A tryptophan on a strand of NADPH-dependent ferric-chelate reductase was the landmark of this site, with side chains from all three CDR loops of the starting nanobody gathered around it. A neighbouring helix and its flanking loops made up much of the remaining surface.

Target sequence: MNNAKSGFTLARRPLELRFRTLTLAAREWIAPDFVRVRLTGSDLAGFDSLGADDHMRLFFVDAPTDSVEELRAAPSREYTPLAWGEDWLDVEFAVHGDEGVAAPWAATAPLGSVVGVGGPRGSLVLEGEPDGWLLAGDETAIPAIRRFAARIPAGVPARIAIEVRGAEHELALDAPVPVEWIHRGGAPAGSVLTEFLGALAEADRPGEAPFVFVAAESSIVKPGRALLERWGVDTAQAIVKGYWKRGEAEYHAPH

Starting nanobody: QVQLVESGGGLVQTGDSLRLSCAASGRTDSIYFMGWFRQAPGKERELVAAILWSYGYTYYADFAKGRFTISRDNAKNMLYLRMSSLKPEDTAVYYCAALEKPTTFDGESDYNYWGQGTQVTVSS

Co-folded model of the target and the binder:
């Protein structure tokens, strides 16, 4: 589908790839399984992220180190930059009980711990004004959803749907429309979000040519793409991604 | 409100093992971390170990690593500390603590609720 009638494009923009050594300065639990950290350091001079779903790579050590080589060799995971300033960077972590390295670090690393941060190496930038928005995902997509939601003008049709464990796991999110919280309870990750997406009929499409962002556990990709077909949305003007995969500590999502 | 009751302290000999228990009651659904602290005579209360209540991730003070194990049973609202290879230096009152709204979790001032403490004495 060409984008002559959509009012927006998705354009790739490169960024200078840098490796930064930062320090864990603060931690705040926003929900029982969701934590925001503030990283600090002068290495953040010139840090930028142009796309709401950009990823940078965090490198986690389990003991103090001042060695850049050790930090670069450490286990690593991708995270979305949430917000930043001249010498600080905020990152949000979903804590799902998985056996990976990131959730334990985010939950229990002492303040003052060092962490390596690589990238982002590039951005996929939404340019223009979509006539509608669908933002959907699980906890891991919340930072990207926050950044996209900030772009939604008042009065433009939009839907924001987020799968979390239960009502006590809902959190504050600034948006021009209420978040439709989806509670998975004990069901497998992504299964209730899949049902939500499957129930969206053509009449539920926000606007005529919406921007669609869907990101969650990797099983969401197939139902997300089925939604694009049902709504007649060009895959070149949507983002449908697996951000993690159940049972895989080192899942690498396609860029 | 959360109430915490410790048990399992006592007099043991160097090299022995001991398991402390803490029963939590009340609004336990609001707990983010639970921890064990200890206070030796003439010293300030210090963290021994902490656990993220819902998911079981743990943190240990340096002196506890390799000798002590914190664990929990969410169904029974129980926190445990298994202590092995005990030394006279481990002699202290051990306290169970709970933390609802964490900024940090490794200082005694971070914790909202405290048990009465249980004495552990390790003889030579």
């Amino acid at each position: 589908m060409n984008n002559a009638k959509s009012g927006f494009t998705l354009a790739r923009r490169p960024l200078e790839l840098r490796f930064r050594t930062l320090t864990l300065a603060a931690r705040e639990w926003i929900a029982p399984d969701f934590v925001r950290v503030r990283l600090t350091g002068s290495d953040l001079a010139g840090f930028d992220s142009l796309g709401a779903d950009d990823h940078m790579r965090l490198f986690f050590v389990d003991a103090p180190t001042d060695s850049v080589e050790e930090l670069r060799a450490a286990p690593s995971r991708e995270y979305t930059p949430l917000a930043w300033g001249e010498d600080w960077l905020d990152v949000e972590f979903a804590v799902h009980g998985d056996e990976g390295v990131a959730a334990p670090w985010a939950a229990t690393a002492p303040l003052g711990s060092v962490v390596g941060v690589g990238g982002p190496r590039g951005s996929l930038v939404l340019e223009g004004e979509p006539d509608g928005w669908l933002l959907a995902g699980d906890e891991t997509a919340i930072p990207a959803i926050r950044r996209f939601a900030a772009r939604i003008p008042a009065g433009v049709p939009a839907r924001i749907a987020i799968e979390v464990r239960g009502a006590e796991h809902e959190l504050a999110l600034d948006a021009p429309v209420p978040v439709e919280w989806i509670h998975r309870g004990g069901a497998p990750a992504g299964s209730v979000l899949t049902e939500f997406l499957g129930a969206l009929a053509e009449a539920d499409r926000p606007g005529e040519a919406p921007f669609v962002f869907v990101a969650a556990e990797s099983s969401i990709v197939k139902p997300g793409r089925a939604l694009l077909e049902r709504w007649g949305v060009d895959t070149a003007q949507a983002i449908v991604k697996g951000y993690w995969k159940r049972g895989e500590a080192e899942y690498h999502a396609p860029h | 409100q959360v109430q915490l009751v410790e048990s399992g302290g006592g007099l043991v000999q160097t090299g022995d093992s001991l398991r402390l228990s803490c029963a939590a009651s009340g609004r336990t659904d609001s707990i983010y971390f639970m921890g064990w602290f200890r206070q030796a005579p003439g010293k300030e209360r210090e963290l021994v170990a902490a656990i993220l209540w819902s998911y079981g991730y743990t943190y240990y003070a340096d002196f506890a690593k390799g000798r002590f194990t914190i664990s929990r049973d969410n169904a029974k609202n129980m926190l445990y500390l298994r202590m092995s290879s005990l030394k006279p230096e481990d002699t202290a009152v051990y306290y169970c603590a709970a933390l609802e709204k964490p900024t940090t979790f490794d200082g005694e001032s971070d914790y909202n609720y405290w048990g009465q403490g249980t004495q552990v004495t390790v003889s030579s």

All structures and effects on binding described here were computed predictions, not measurements. Residues are numbered sequentially along each chain, not by an antibody scheme.

At the start, binder Tyr32, Phe33, Leu52 and Pro102 surrounded that tryptophan, target Trp29, while binder Tyr55, Tyr57 and Tyr59 in CDR2 lay across the helix and loops. Each variant was built on and compared with the baseline, the best design up to that point.

## Variant 1: Tyr32His

Binder Tyr32, in CDR1, rested against target Trp29, Ala31 and Pro32. Its mutation to histidine was expected to strengthen the complex greatly, and the variant became the baseline.

His32 stayed against target Trp29 and Pro32 and added a hydrogen bond to the Pro32 backbone. Binder Tyr57 also reached target Ala107, and binder Phe105 reached target Arg27. The smaller ring probably suited this spot by combining flat packing with a well-placed hydrogen bond donor.

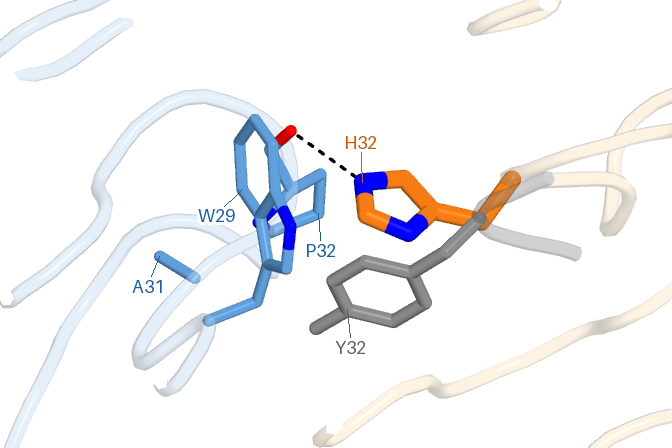
Tyr32His beside target Trp29, Ala31 and Pro32, with the old side chain gray, the new one orange and target residues blue. These views use one predicted model apiece and draw its polar contacts as dashes; a bond that most other predictions lack is treated as absent in the text.

## Variant 2: Tyr59Gln

In CDR2, binder Tyr59 lay on target Thr108 and Pro110. Introducing glutamine brought a decline in predicted binding, so tyrosine stayed.

Gln59 touched target Thr108 but not Pro110, and binder Tyr57 lost target Ala107. A flexible amide likely covered the proline less well than an aromatic ring.

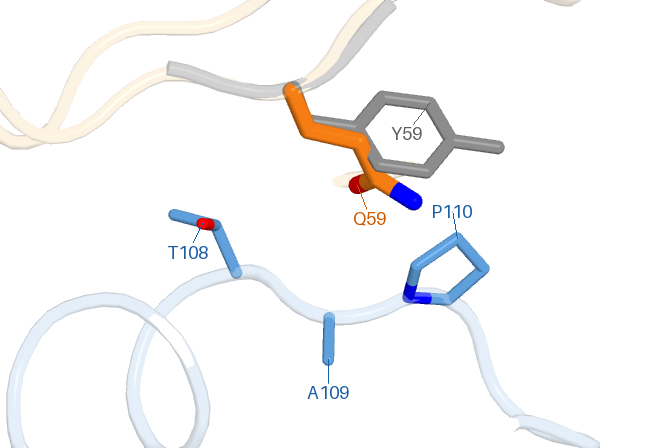
Tyr59Gln with target Thr108, Ala109 and Pro110.

## Variant 3: Leu52Asn and Phe105Tyr

Binder Leu52 in CDR2 touched target Trp29, and binder Phe105 in CDR3 touched target Arg27 and Thr108. The computed change in binding for the pair was a large decrease, and neither mutation was kept.

The variant could not be placed reliably on the target. A polar amide beside the tryptophan was a plausible cause, but the added hydroxyl could also have contributed.

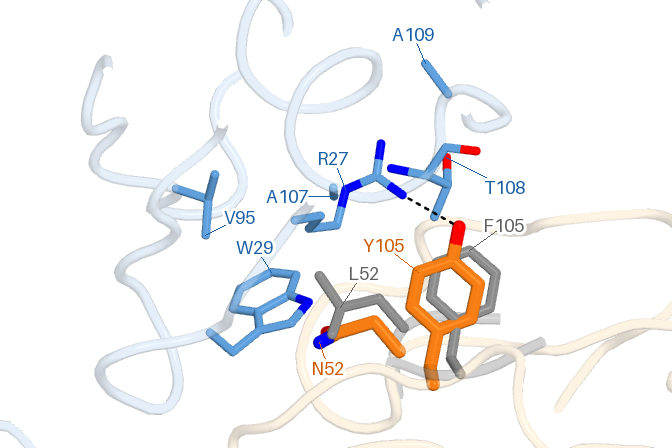
Phe105Tyr and Leu52Asn with target residues including Arg27, Trp29 and Thr108.

## Variant 4: Tyr55Lys

Binder Tyr55 spread over target loop residues Asp33, Val95, His96 and Gly97. The nanobody bearing lysine here was predicted to hold the target about as well as the baseline, which stayed unchanged.

Lys55 only grazed target Val95 and His96. Since so much packing disappeared at no clear cost, the ring seemed to have contributed little.

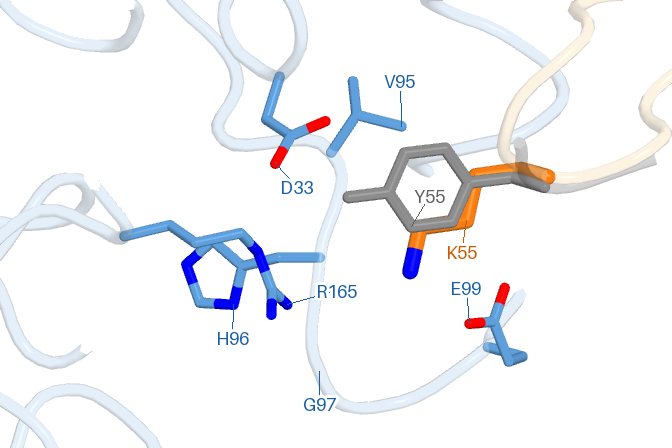
Tyr55Lys near target Asp33, Val95, His96, Gly97 and Glu99.

## Variant 5: Phe33Ile

Binder Phe33, in CDR1, bridged target Trp29 on the strand and Thr108 on the helix. For this nanobody, Phe33Ile severely hindered modelled binding and was dropped.

No dependable arrangement of the complex emerged. The shorter, branched isoleucine probably could not span the same gap, suggesting that hydrophobicity alone was insufficient.

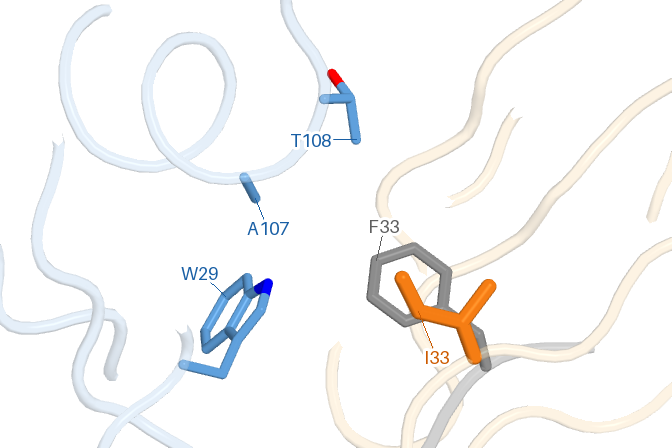
Phe33Ile with target Trp29, Ala107 and Thr108.

## Variant 6: Ile31Thr

Binder Ile31, in CDR1, made no consistent contact with the target. Ile31Thr was expected to leave the complex about as strong as before, and it was not carried forward.

Threonine likewise found no lasting partner. A backbone hydrogen bond appeared elsewhere, between binder Thr103 and target Trp29, without evident benefit.

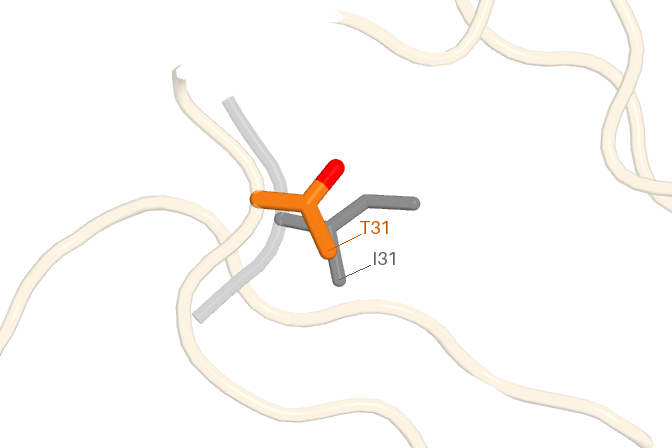
Ile31Thr, with no target residue near enough to be drawn.

## Variant 7: Tyr55Lys, Tyr57Phe and Thr103Gly

Binder Tyr55 covered the target loops around His96, and binder Tyr57 met target Val95, Ala103, Pro104 and Ala107. In CDR3, binder Thr103 brushed target Trp29. Introducing the three mutations gave a large improvement in predicted binding, and all entered the baseline.

Lys55 touched target Gly97, Phe57 retained the helix contacts, and Gly103 formed a backbone-to-backbone hydrogen bond with target Trp29. Phenylalanine may have suited the nonpolar helix face, and glycine may have eased the main chain's approach. Tyr55Lys alone had been neutral, but the gain could not be assigned to any single mutation.

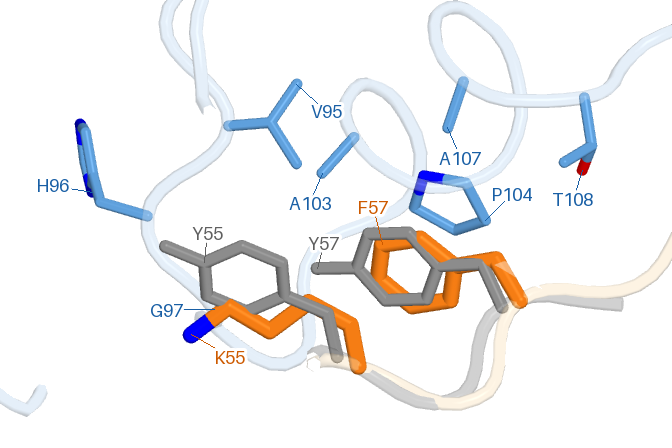
Tyr57Phe and Tyr55Lys with target residues including Gly97, Ala103, Pro104 and Ala107.

## Variant 8: His32Ile, Phe57Tyr and Gly103Trp

Binder His32 and Gly103 hydrogen-bonded to the target backbone at Pro32 and Trp29 respectively, while binder Phe57 sat on the helix. The calculated effect of replacing all three was a steep decrease in binding, and the baseline stood.

The binding geometry became uncertain. Isoleucine lacked histidine's donor, tryptophan may have crowded the strand, and tyrosine returned a hydroxyl to a nonpolar patch, but these effects could not be separated.

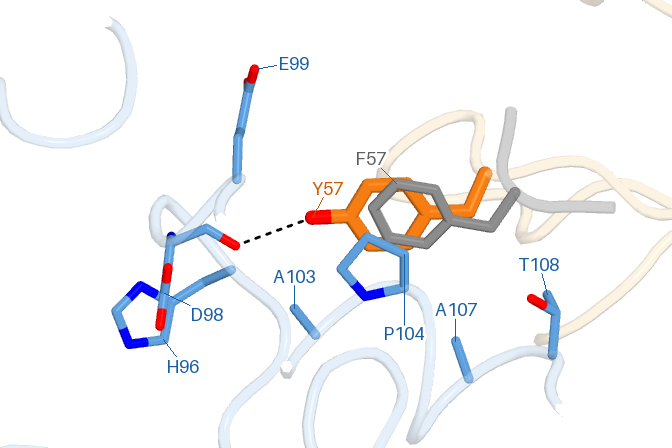
Phe57Tyr with target residues including Asp98, Ala103, Pro104 and Ala107.

## Variant 9: Phe33Ile and Pro102Thr

Binder Phe33 touched target Trp29 and Thr108, and binder Pro102 in CDR3 nestled against target Trp29, Ala31 and Pro32. The nanobody bearing both mutations was predicted to bind far less well than the baseline and was set aside.

Its position on the target was unresolved. Phe33Ile had already been damaging alone, so this variant revealed little about Pro102Thr.

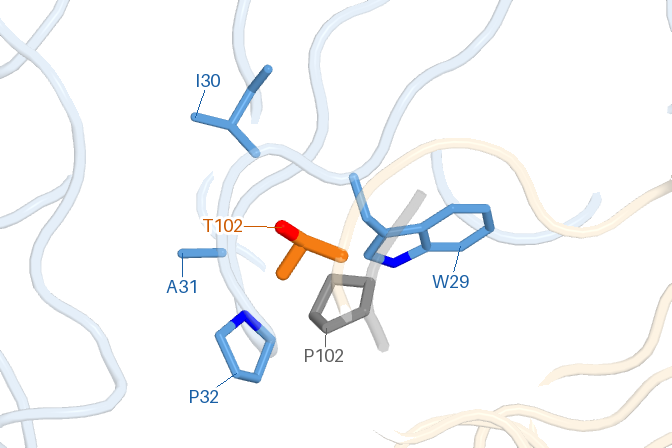
Pro102Thr beside target Trp29, Ile30, Ala31 and Pro32.

## Variant 10: Tyr59Gln

This mutation was repeated on the newer baseline, where binder Tyr59 still lay on target Thr108 and Pro110. Here it greatly hindered predicted binding and was not kept.

Unlike variant 2, this one yielded no trustworthy placement. The two results together suggested a need for the ring at the end of the helix, with the cost of losing it depending on the surrounding sequence.

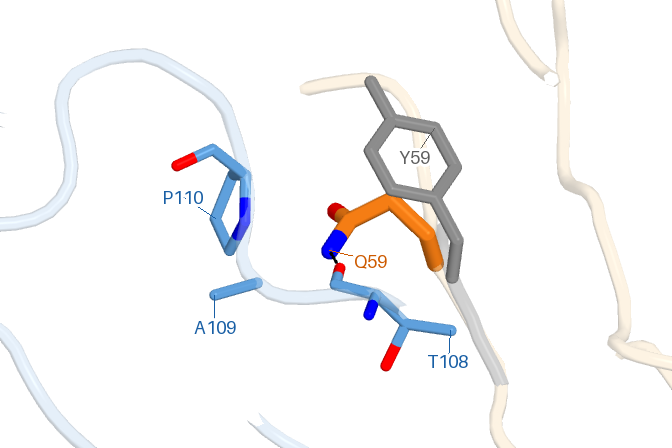
Tyr59Gln alongside target Thr108, Ala109 and Pro110.

## Variant 11: Phe57Pro

Binder Phe57 covered target Ala103, Pro104 and Ala107. Proline in its place was expected to weaken the complex, so phenylalanine remained.

Pro57 kept target Pro104 and Ala107 but exchanged Ala103 for Asp98, while binder Lys55 gained target Asp33 and Val95. These additions apparently did not make up for the loss of a broad ring over the helix.

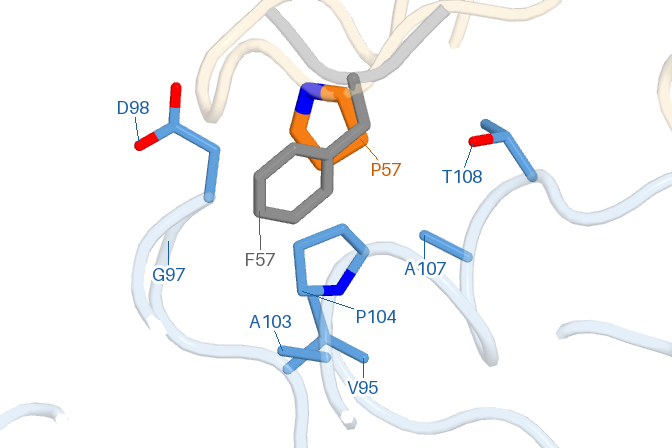
Phe57Pro with target residues including Asp98, Ala103, Pro104 and Ala107.

## Variant 12: Thr58Pro and Asp106Glu

The backbone of binder Thr58 in CDR2 hydrogen-bonded to target Thr108, and binder Asp106 in CDR3 skimmed target Leu111. Introducing both mutations improved modelled binding, and the pair joined the baseline.

Pro58 preserved the backbone bond, and Glu106 formed a salt bridge with target Arg27. Glutamate's extra methylene plausibly brought its charge within reach, while proline may have stiffened the backbone in a useful shape. Neither was tested alone.

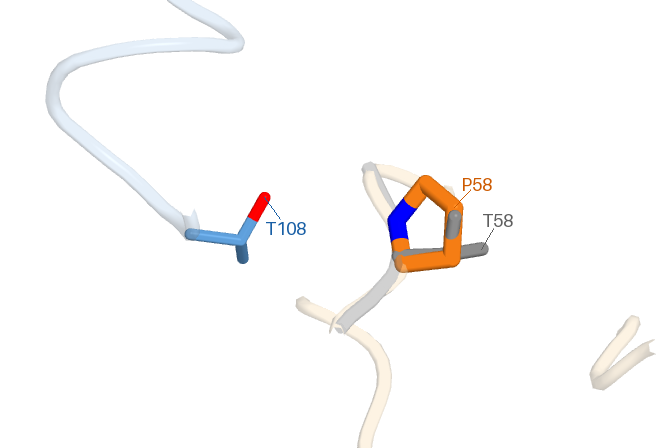
Thr58Pro next to target Thr108.

## Variant 13: Leu52Gly and Pro102Asp

Binder Leu52 and Pro102 both leaned on target Trp29, with the proline also meeting target Ala31 and Pro32. The computed change in binding was a large decrease, and both mutations were discarded.

No reliable interface was available to inspect. Removing one nonpolar side chain and replacing another with a charge probably disrupted the enclosure around the tryptophan.

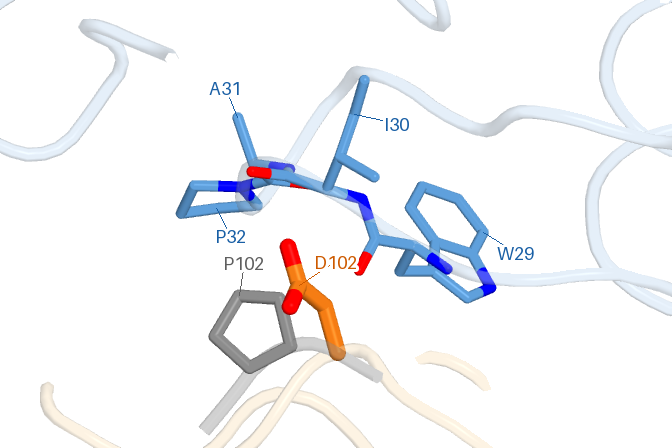
Pro102Asp, laid onto the earlier design's pose, with target Trp29, Ile30, Ala31 and Pro32.

## Variant 14: Leu52Asn, Phe57Leu and Tyr59Thr

Binder Leu52 met target Trp29, binder Phe57 the helix, and binder Tyr59 target Thr108 and Pro110. The nanobody carrying these CDR2 mutations was predicted to hold the target far more weakly than the baseline and was not retained.

It found no convincing position. Losing both rings and a nonpolar neighbour of the tryptophan likely stripped too much packing from CDR2.

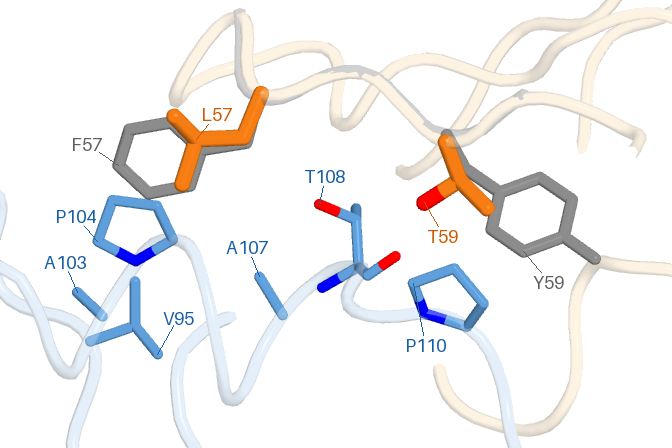
Phe57Leu and Tyr59Thr, laid onto the earlier design's pose, near target Pro104, Ala107, Thr108 and Pro110.

## Variant 15: Gly103Ile

Binder Gly103 paired its backbone with that of target Trp29. For this nanobody, Gly103Ile sharply hindered predicted binding, and glycine stayed.

Ile103 still made the hydrogen bond, so the contacts did not explain the loss. A bulky side chain may have strained the loop, which would fit glycine's presence in better designs than those with threonine or tryptophan here.

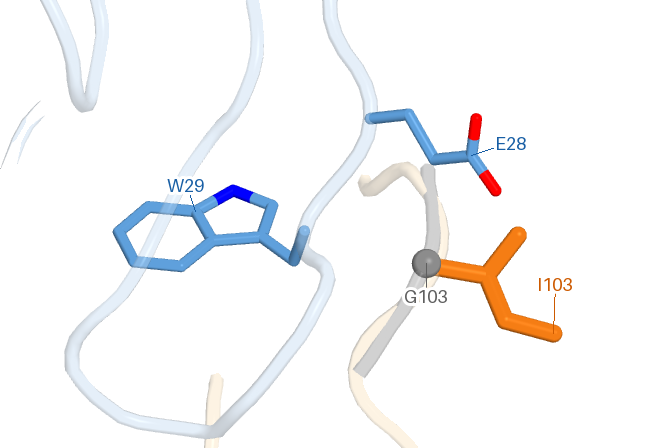
Gly103Ile beside target Glu28 and Trp29.

## Variant 16: Leu52Asp, Phe57His and Tyr59Asn

Binder Leu52, Phe57 and Tyr59 together covered the target from Trp29 across the helix to Pro110. These mutations were expected to weaken the complex greatly, and none was adopted.

The new contacts could not be established. Polar replacements presumably matched this largely nonpolar surface poorly, though their individual shares were unknown.

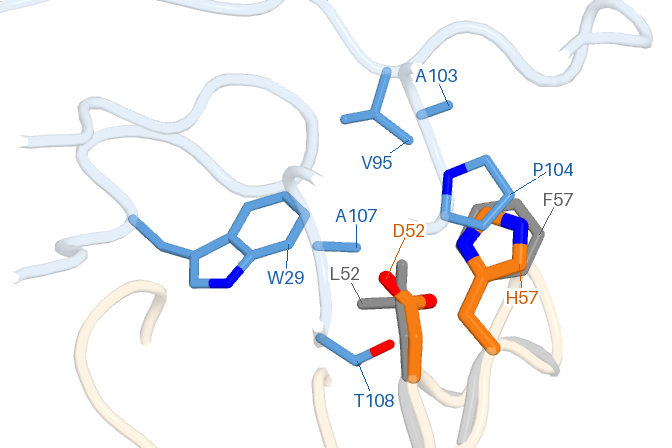
Phe57His and Leu52Asp, laid onto the earlier design's pose, near target Trp29, Ala103, Pro104 and Ala107.

## Variant 17: Lys55Asp

Binder Lys55 rested on target Gly97. Introducing aspartate produced a steep decline in predicted binding, so lysine was retained.

The complex had no well-defined geometry. Because tyrosine and lysine had both been tolerated, the negative charge was the likely problem, perhaps through repulsion from nearby target Asp33, Asp98 and Glu99.

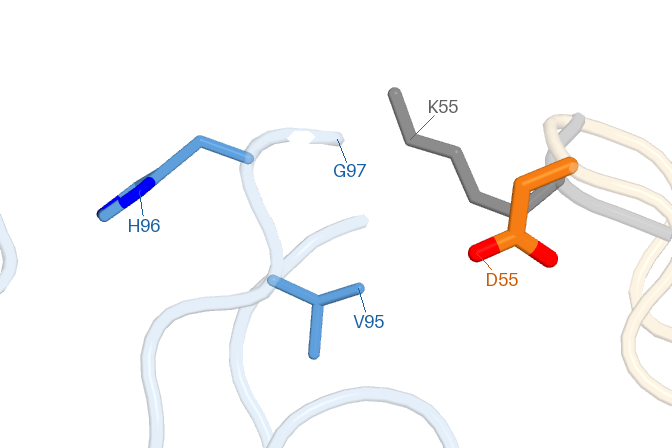
Lys55Asp, laid onto the earlier design's pose, with target Val95, His96 and Gly97.

## The final design and what the target favored

The best design was variant 12, carrying Tyr32His, Tyr55Lys, Tyr57Phe, Thr58Pro, Thr103Gly and Asp106Glu. Its interface was modelled with confidence, and its predicted binding was far better than that of the starting nanobody.

Final nanobody: QVQLVESGGGLVQTGDSLRLSCAASGRTDSIHFMGWFRQAPGKERELVAAILWSKGFPYYADFAKGRFTISRDNAKNMLYLRMSSLKPEDTAVYYCAALEKPGTFEGESDYNYWGQGTQVTVSS

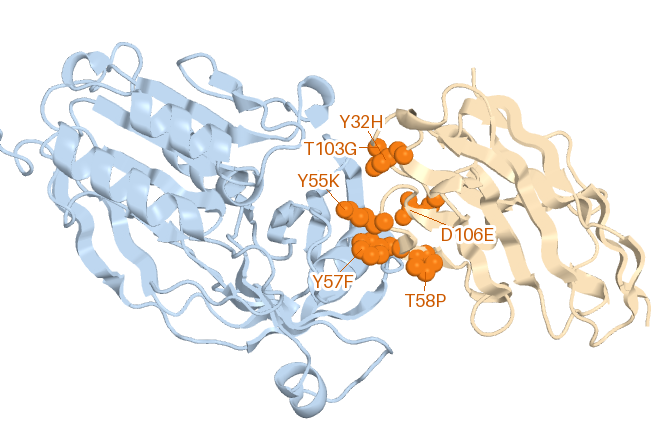
The whole final complex, with the target pale blue, the binder pale orange and side chains that differ from the start as orange spheres.

The predictions favored enclosing target Trp29 with binder His32, Phe33, Leu52 and Pro102. Single mutations supported a compact hydrogen-bonding ring at position 32 and an aromatic ring at 33, whereas the case for nonpolar residues at 52 and 102 rested on contacts and combined mutations. Binder position 103, whose backbone paired with the tryptophan's, fared best as glycine.

Over the target helix and Pro110, the predictions favored aromatic rings at binder positions 57 and 59. Binder Pro58 and Glu106 were favored as a pair, with the glutamate joining binder Phe105 at target Arg27. The changes to avoid, on the same computed evidence, were an acidic residue at binder position 55, bulk at 103, loss of the rings at 33, 57 or 59, and probably polar replacements at 52 or 102.